The target is an inorganic pyrophosphatase from the Patescibacteria group.

Target sequence: MEIKIFIEIPKGSRQKYELNEETGQIELDRTIYGPVYFPFEYGYIKNTLADDGDPLDALILTNEATFPGCTVLARIIGMLVMEDESGIDNKILAVPVSKINPAYSHINDISDLTDYEKNLIKEFFEVYKRMEPNKWVKVEGFADKERAIKEVEKTKNNYEKI

Starting nanobody, numbered sequentially along the chain: QVQLVESGGGLVQAGGSLRLSCAASGRTFSNYSMGWFRQAQGKEREFVATILSDNGRTYYTNSVKGRFTISRDDATNTVYLQMNSLKPEDTAIYYCAAGRGKRLRSAYKPRFYDYWGQGTQVTVSS

The two are predicted to dock like this:
């Protein structure tokens, strides 16, 4: 399944940028309190409504940063299953389509990621809010591509119903 | 089930002030972002102000910045909109809304709010 991901926070950033869809402006939400940096490109899938009332979040697993406001065509490979103090907060995992970047053509599902890559993602999300009062994250694990695709389809359908 | 009831609307002369209240019931709303929207006759419902559940940050549409203040009192399960320096163009039905979304980009759109009040009329005479 191919999806467009709107990047808010590039790899290597402590700055939590956010699109203001009313004005079209990229705004700074906050700087992460801790000395941690997003390990991959981070953003969301437009026109989705997840169970937590926000658009569905996504990561693009590439070593090269883009910029806040970049839209990247990607292939779904799985999902990070997690919750935070506000409930379920799953993240879609994707790679660029081969036309855009062929270096990831061999990655088709979560099982194709290295243990290091999976541990890096897990560690980042478990830690990045630790210095914020009353904030926590629990990572439950990773889900495969088929479960991730169903989550995307569900959230698109939820969005269209409103 | 969250129920929202607005009060405090009415007729006021330009330059005057009103304080709108939105009493929530059925559960605590501390995990909800709370917003105010308004709809003038013949226009679409538009965003006015929000207070986010995540961090308590407040955001306003440009036309009300510096004049309106949103606040919440979790002990009474109530959200307020203090409206100062009112102008005739502020005339509208004002709606309180509650949603689980935590993000700024969600707060501007009616589609991300799960619960809505019935509205209270604000009329500003010149």
């Amino acid at each position: 399944m191919e999806i467009k991901i709107f990047i808010e926070i590039p790899k290597g950033s402590r700055q939590k940028y956010e699109l203001n869809e009313e004005t079209g402006q990229i705004e700074l939400d906050r700087t992460i309190y801790g000395p941690v940096y997003f390990p991959f490109e981070y953003g969301y899938i437009k026109n989705t409504l997840a169970d937590d009332g926000d658009p569905l979040d996504a990561l693009i697993l590439t070593n090269e940063a883009t910029f806040p406001g970049c839209t990247v065509l990607a292939r779904i490979i799985g999902m990070l299953v997690m919750e935070d103090e506000s409930g379920i907060d799953n993240k879609i995992l994707a790679v660029p389509v081969s036309k855009i970047n062929p270096a990831y053509s061999h990655i088709n599902d979560i099982s194709d990621l290295t243990d290091y890559e999976k541990n890096l993602i897990k560690e980042f999300f478990e830690v990045y809010k630790r210095m914020e009062p009353n904030k926590w994250v629990k990572v439950e694990g990773f889900a495969d591509k088929e479960r991730a695709i169903k989550e995307v389809e569900k959230t698109k359908n939820n969005y269209e119903k409103i | 089930q969250v129920q929202l009831v607005e009060s405090g609307g009415g007729l006021v002369q330009a330059g005057g002030s009103l304080r709108l209240s939105c009493a929530a019931s059925g559960r605590t709303f501390s995990n909800y972002s709370m917003g105010w929207f308004r709809q003038a006759q013949g226009k679409e419902r538009e965003f006015v102000a929000t207070i986010l559940s995540d961090n308590g940050r407040t955001y306003y549409t440009n036309s009300v910045k510096g004049r309106f203040t949103i606040s919440r009192d979790d002990a009474t399960n109530t959200v307020y909109l203090q409206m100062n320096s009112l102008k005739p163009e502020d005339t509208a039905i004002y709606y309180c809304a509650a949603g689980r979304g935590k993000r700024l980009r969600s707060a501007y759109k009616p589609r991300f709010y799960d619960y809505w009040g019935q509205g209270t009329q604000v009329t500003v005479s010149s």

All structures and binding outcomes here are computed predictions, not measurements.

## Step 1: R103Y

R103Y, in the binder's CDR3, seems inconsequential for predicted binding. The starting design cannot be placed reliably on the target, so there are no old contacts to compare. The tyrosine rests against target E18 and D54 without evident benefit. The start remains the reference, meaning the best design so far.

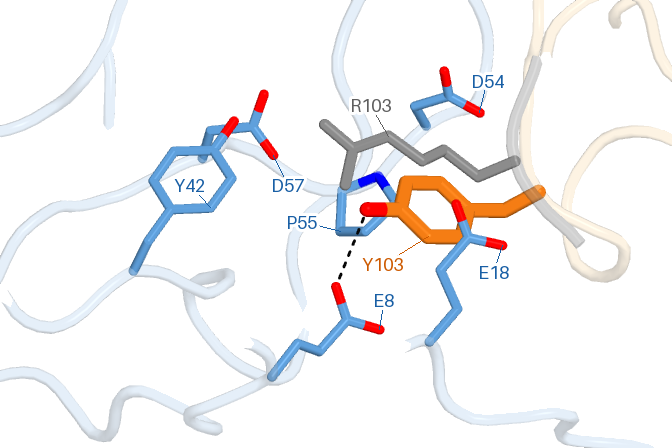
R103Y with target E8, E18 and D54, showing the old side chain in gray, the new one in orange and target residues in blue. Only one of the repeated predictions is pictured each time, with dashes for its possible hydrogen bonds; the text goes by what most predictions agree on, which may be fewer bonds.

## Step 2: R103V

R103V leaves predicted binding about level with the reference. Valine meets the same target pair, E18 and D54, so touching these residues is apparently not enough. R103 stays.

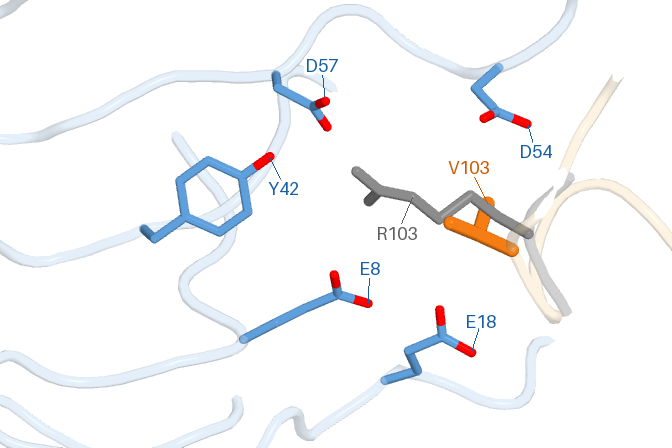
R103V with target E8, E18 and D54.

## Step 3: R100F

R100F, also in CDR3, appears to impair predicted binding and is dropped. Neither design has a dependable placement, so contacts cannot explain the loss.

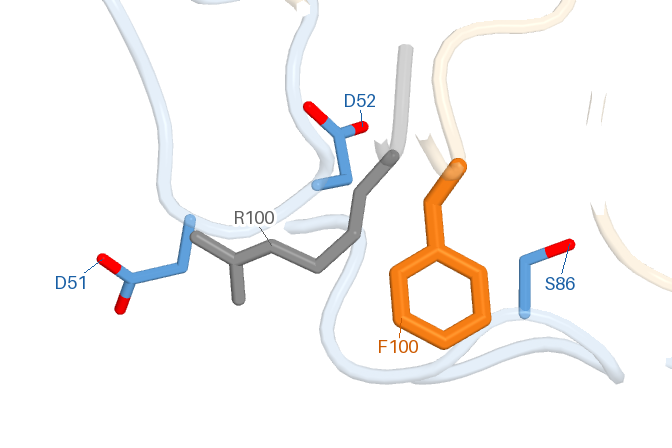
R100F with target D51, D52 and S86.

## Step 4: R100S

Modelled with the target, the R100S variant is seemingly a weaker binder than the reference. Its placement is also uncertain, leaving the cause open. R100 stays.

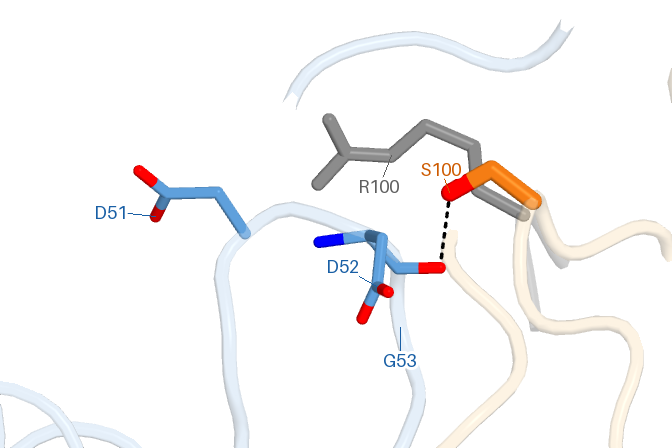
R100S with target D51, D52 and G53.

## Step 5: G101E

Introduced into CDR3, G101E lowers the expected affinity. Again there are no trustworthy contacts to interpret, and the glycine is retained.

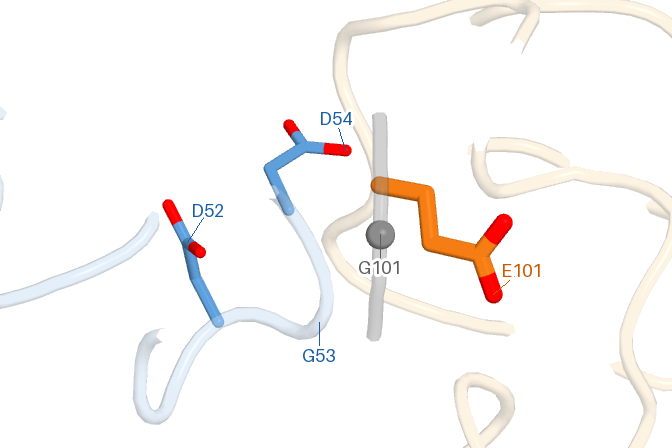
G101E with target D52, G53 and D54.

## Step 6: S106Y

If S106Y is introduced into CDR3, predicted binding improves. The binder now takes up a defined position: Y106 hydrogen-bonds to the backbone of target T48 and lies against target L49, D54, P55 and Y159. The ring plausibly anchors the loop on a partly hydrophobic patch that serine is too small to cover. This variant becomes the reference.

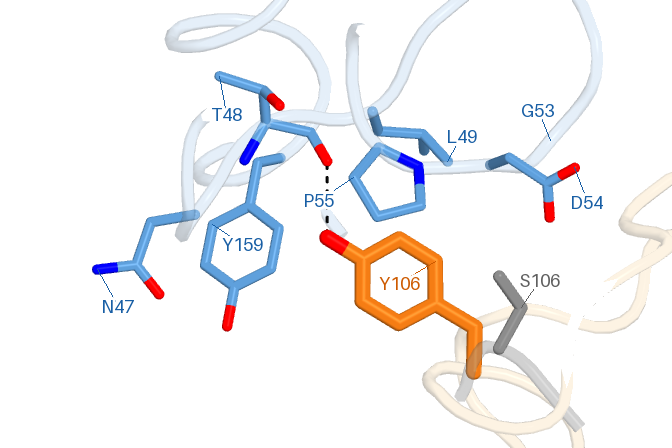
S106Y with target T48, L49, P55 and Y159.

## Step 7: L104E

Placed in the reference, L104E seems highly unfavorable to predicted binding. Binder L104 touches target N20 and hydrogen-bonds through its backbone to target E18. With glutamate, the binder no longer docks reliably, perhaps because the new negative charge is repelled by E18 and nearby acids. The mutation is discarded.

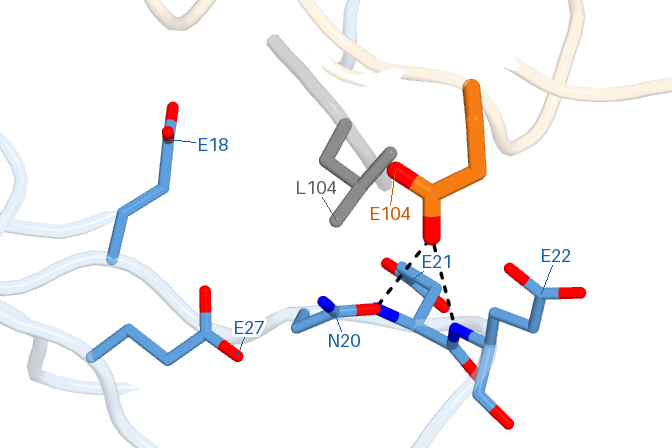
L104E with target E18, N20 and E27.

## Step 8: R105H

R105H puts predicted binding far above the reference. The arginine forms a salt bridge with target E8 and leans on target Y44 and P55. Histidine keeps that packing, reaches E8 with a hydrogen bond instead, and adds contact with target E18.

Elsewhere, binder R103 gains a salt bridge with target D54, while binder K102 approaches the similarly charged target K129. The compact ring probably fits this site better than a long, flexible arginine, enough to outweigh a lost salt bridge. R105H is carried forward.

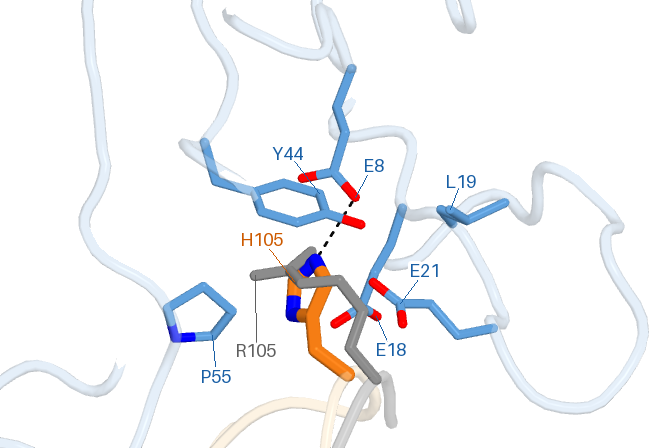
R105H with target E8, E18, Y44 and P55.

## Step 9: L104V

L104V appears to improve predicted binding. Valine keeps leucine's contact with target N20 but loses the backbone hydrogen bond to target E18. Binder Y59 now meets target E27, binder R103 meets E18, and binder Y108 trades contact with target E21 for a hydrogen bond to N20. Binder R57 loses its salt bridge with target D29.

The gain may come from neighbors settling around a shorter side chain. V104 joins the reference.

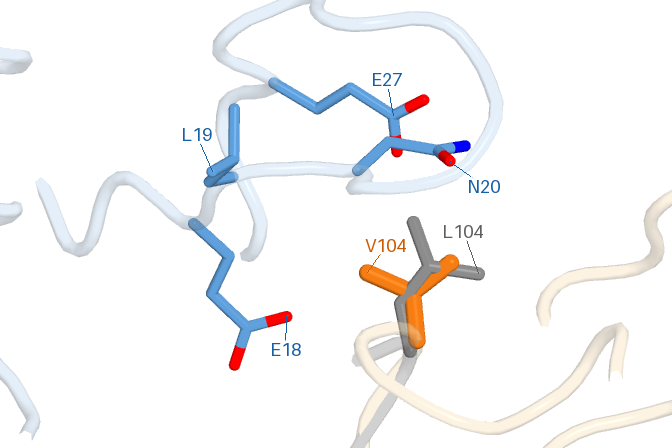
L104V with target E18, N20 and E27.

## Step 10: Y108L

The Y108L variant is modelled as a weaker binder. The CDR3 tyrosine hydrogen-bonds to target N20 and rests on target E22, whereas leucine only grazes them. Binder K109 gains a salt bridge with target E21, but binder D54 loses one with target K135. Leucine probably lacks the reach and flat face to cover this surface, and Y108 stays.

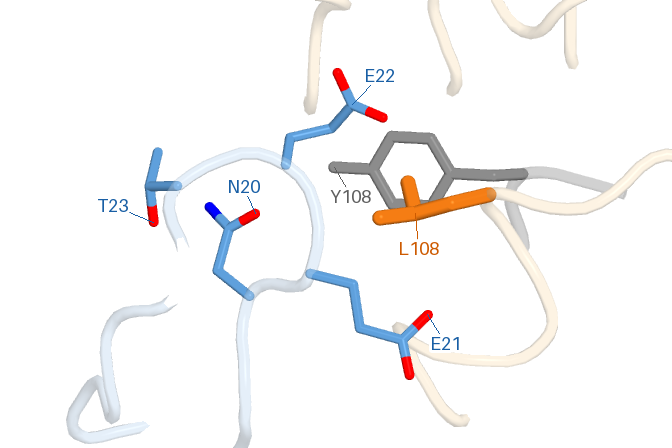
Y108L with target N20, E21 and E22.

## Step 11: N55R and G99R

Introduced together, N55R and G99R raise the expected affinity. In CDR2, N55 hydrogen-bonds to target D29. R55 makes a salt bridge with that residue, hydrogen-bonds to its backbone and lies against target R30, although this brings it near the positive charges of R30 and target K135. In CDR3, G99 has no lasting contact, while R99 forms a salt bridge with target D54.

Binder R57 exchanges hydrogen bonds to the backbone of target L28 and D29 for salt bridges with target E18 and D29. Binder V104 gains contact with E18, and binder D54 loses its salt bridge with R30. Added positive charge plausibly suits this acidic surface, but neither mutation can be credited alone. Both enter the reference.

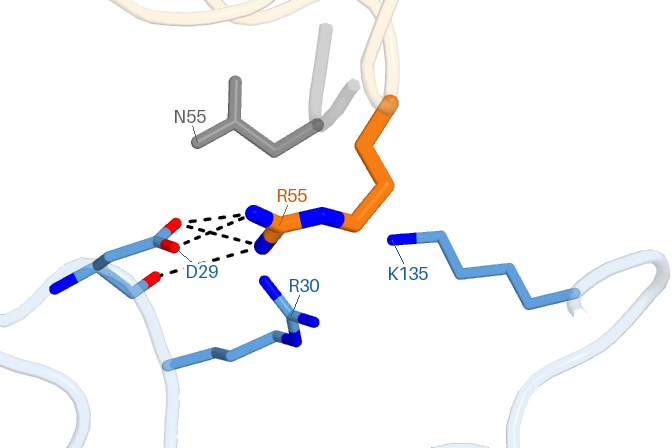
N55R with target D29, R30 and K135.

## Step 12: G101N

If G101N is introduced, predicted binding falls sharply. G101 makes a backbone-to-backbone hydrogen bond with target D52. Asparagine instead hydrogen-bonds to target D54 and the backbone of target G53, but D54 loses its salt bridge with binder R99 and its hydrogen bonds to the backbones of binder K102 and R103.

New salt bridges, from binder D54 to target R30 and binder R103 to target E8, do not compensate. A side chain here likely disturbs the loop's close fit, which would also be consistent with G101E. Glycine stays.

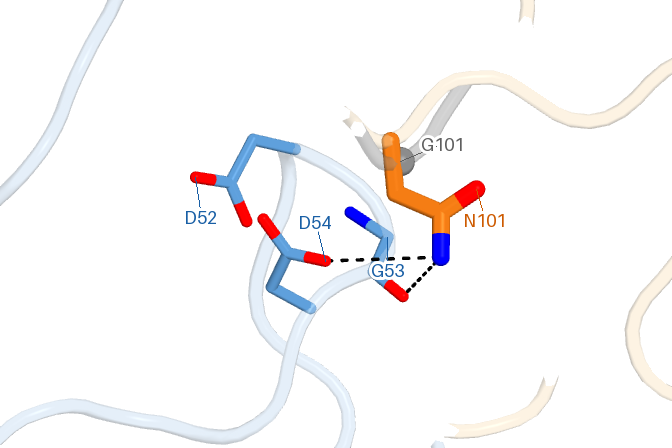
G101N with target D52, G53 and D54.

## Step 13: R100E

In the reference, R100E seems to make little difference to predicted binding. Both residues merely brush target D51 and D52, which may be why charge reversal is tolerated. The losses with R100F and R100S arise in a different background and remain unexplained. R100 is kept.

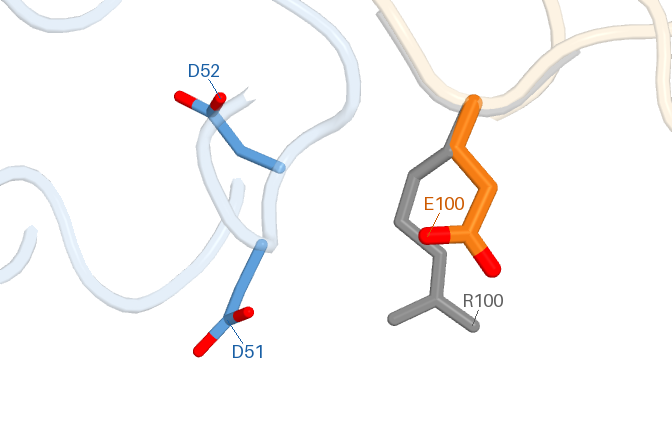
R100E with target D51 and D52.

## Step 14: D54N and G101L

D54N and G101L on the binder send predicted binding far below the reference. In CDR2, D54 forms a salt bridge with target K135 while sitting near the negative charge of target D29; N54 simply touches K135. L101 loses glycine's backbone hydrogen bond and only skims target D52, G53 and D54. Binder R57 gains packing against D29, and binder F112 against target L49.

The earlier substitutions make losing glycine a likely cause, but the two effects are not separated. Neither mutation is kept.

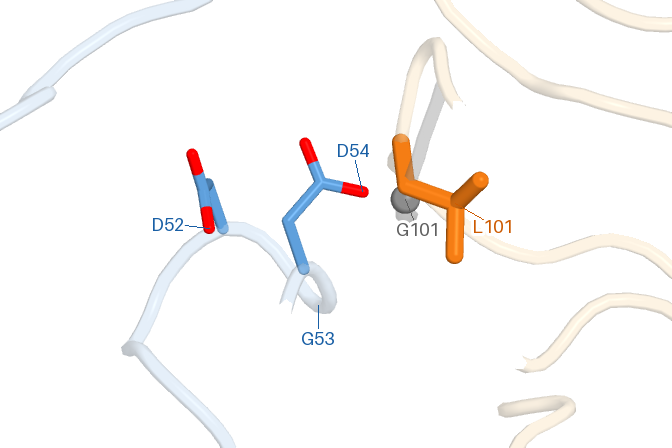
G101L with target D52, G53 and D54.

## Step 15: D54W

D54W on the binder appears to impair predicted binding. Tryptophan hydrogen-bonds to target D29 and spreads over target D29, R30 and K135, but gives up the salt bridge with K135. Salt bridges from binder R55 to D29 and binder R57 to target E18 also disappear, although R57 makes new contacts with D29 and binder R103 pairs with target E8. Bulk seems a poor substitute for this network of charges, and the aspartate stays.

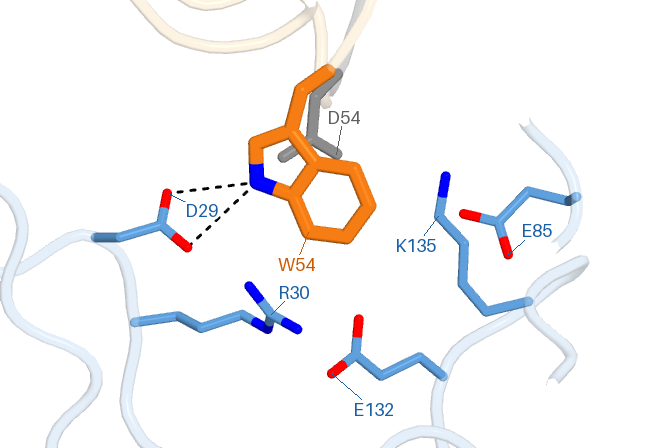
D54W with target D29, R30 and K135.

## Step 16: H105R and Y106N

The variant with H105R and Y106N is modelled as a much weaker binder. R105 still lies against target Y44 and P55, adding a hydrogen bond to Y44 and a salt bridge with target E21, but lacks histidine's contacts with target E8 and E18. N106 loses the hydrogen bond to target T48 and makes only glancing contacts in place of tyrosine's packing.

Both mutations remove rings favored in earlier steps, so both may contribute. The reference is unchanged.

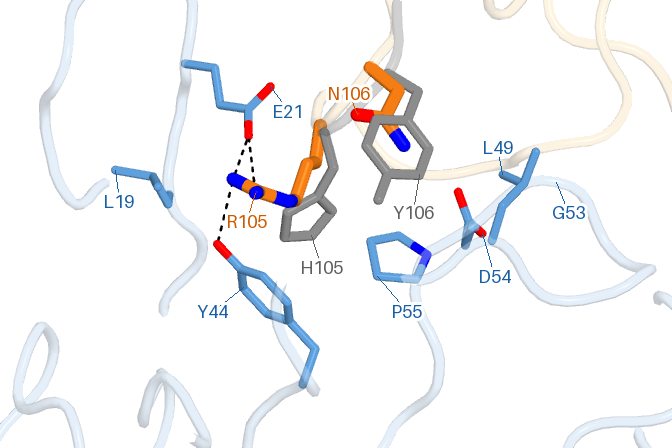
H105R and Y106N with target E21, Y44, L49 and P55.

## Step 17: V104A and Y108F

Introduced together, V104A and Y108F roughly conserve the expected affinity. Valine contacts target E18 and N20, while alanine scarcely reaches E18. F108 loses tyrosine's hydrogen bond to N20 but covers target N20, E21 and E22, and binder R99 gains a hydrogen bond to the backbone of target G53.

Taken with Y108L, this suggests that the ring matters more than its hydroxyl, though the two mutations could be offsetting each other. Neither is adopted.

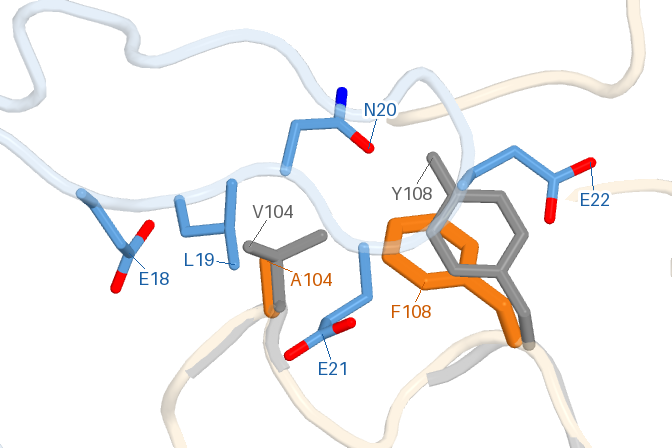
V104A and Y108F with target E18, N20, E21 and E22.

## What this target wants from a binder

The best design overall is the one from step 11, carrying N55R, G99R, L104V, R105H and S106Y. It is predicted to bind far better than the start, with a confidently modelled interface.

Final sequence: QVQLVESGGGLVQAGGSLRLSCAASGRTFSNYSMGWFRQAQGKEREFVATILSDRGRTYYTNSVKGRFTISRDDATNTVYLQMNSLKPEDTAIYYCAARRGKRVHYAYKPRFYDYWGQGTQVTVSS

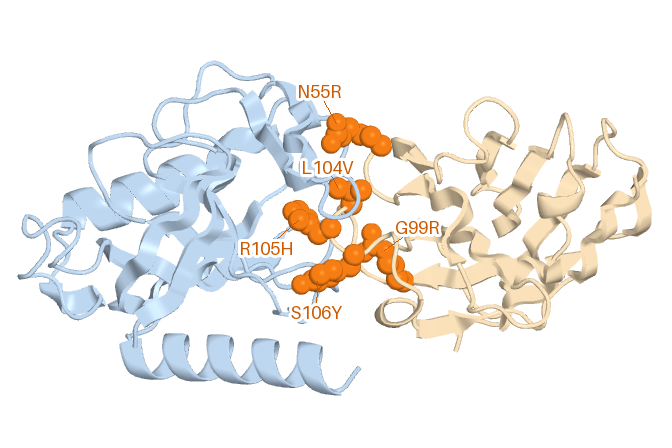
The whole final complex, with the target in pale blue, the binder in pale orange and side chains that differ from the start as orange spheres.

The predictions favor an interface carried mainly by CDR3, with rings at three binder positions. Histidine at 105 sits among target E8, E18, Y44 and P55, tyrosine at 106 covers target L49, P55 and Y159, and an aromatic residue at 108 lies over target N20 and E22. Position 104 suits a small nonpolar side chain such as valine. Position 101 favors glycine, apparently so that the loop's backbone can hydrogen-bond to target D52 and D54.

Around this core, the predictions favor complementary charges: binder R55 and R57 at target D29, R57 also at target E18, binder R99 at target D54, and binder D54 at target K135. Binder K102 pairs with target D84 and E85, and binder R111 and F112 rest on target Y159 and I162, although positions 57, 102, 111 and 112 are not tested by mutation.

The predictions disfavor a side chain at binder position 101, an acid at 104, tryptophan at 54, and the non-aromatic residues tried at 105, 106 and 108. They also suggest judging each new contact together with what it costs the neighboring residues.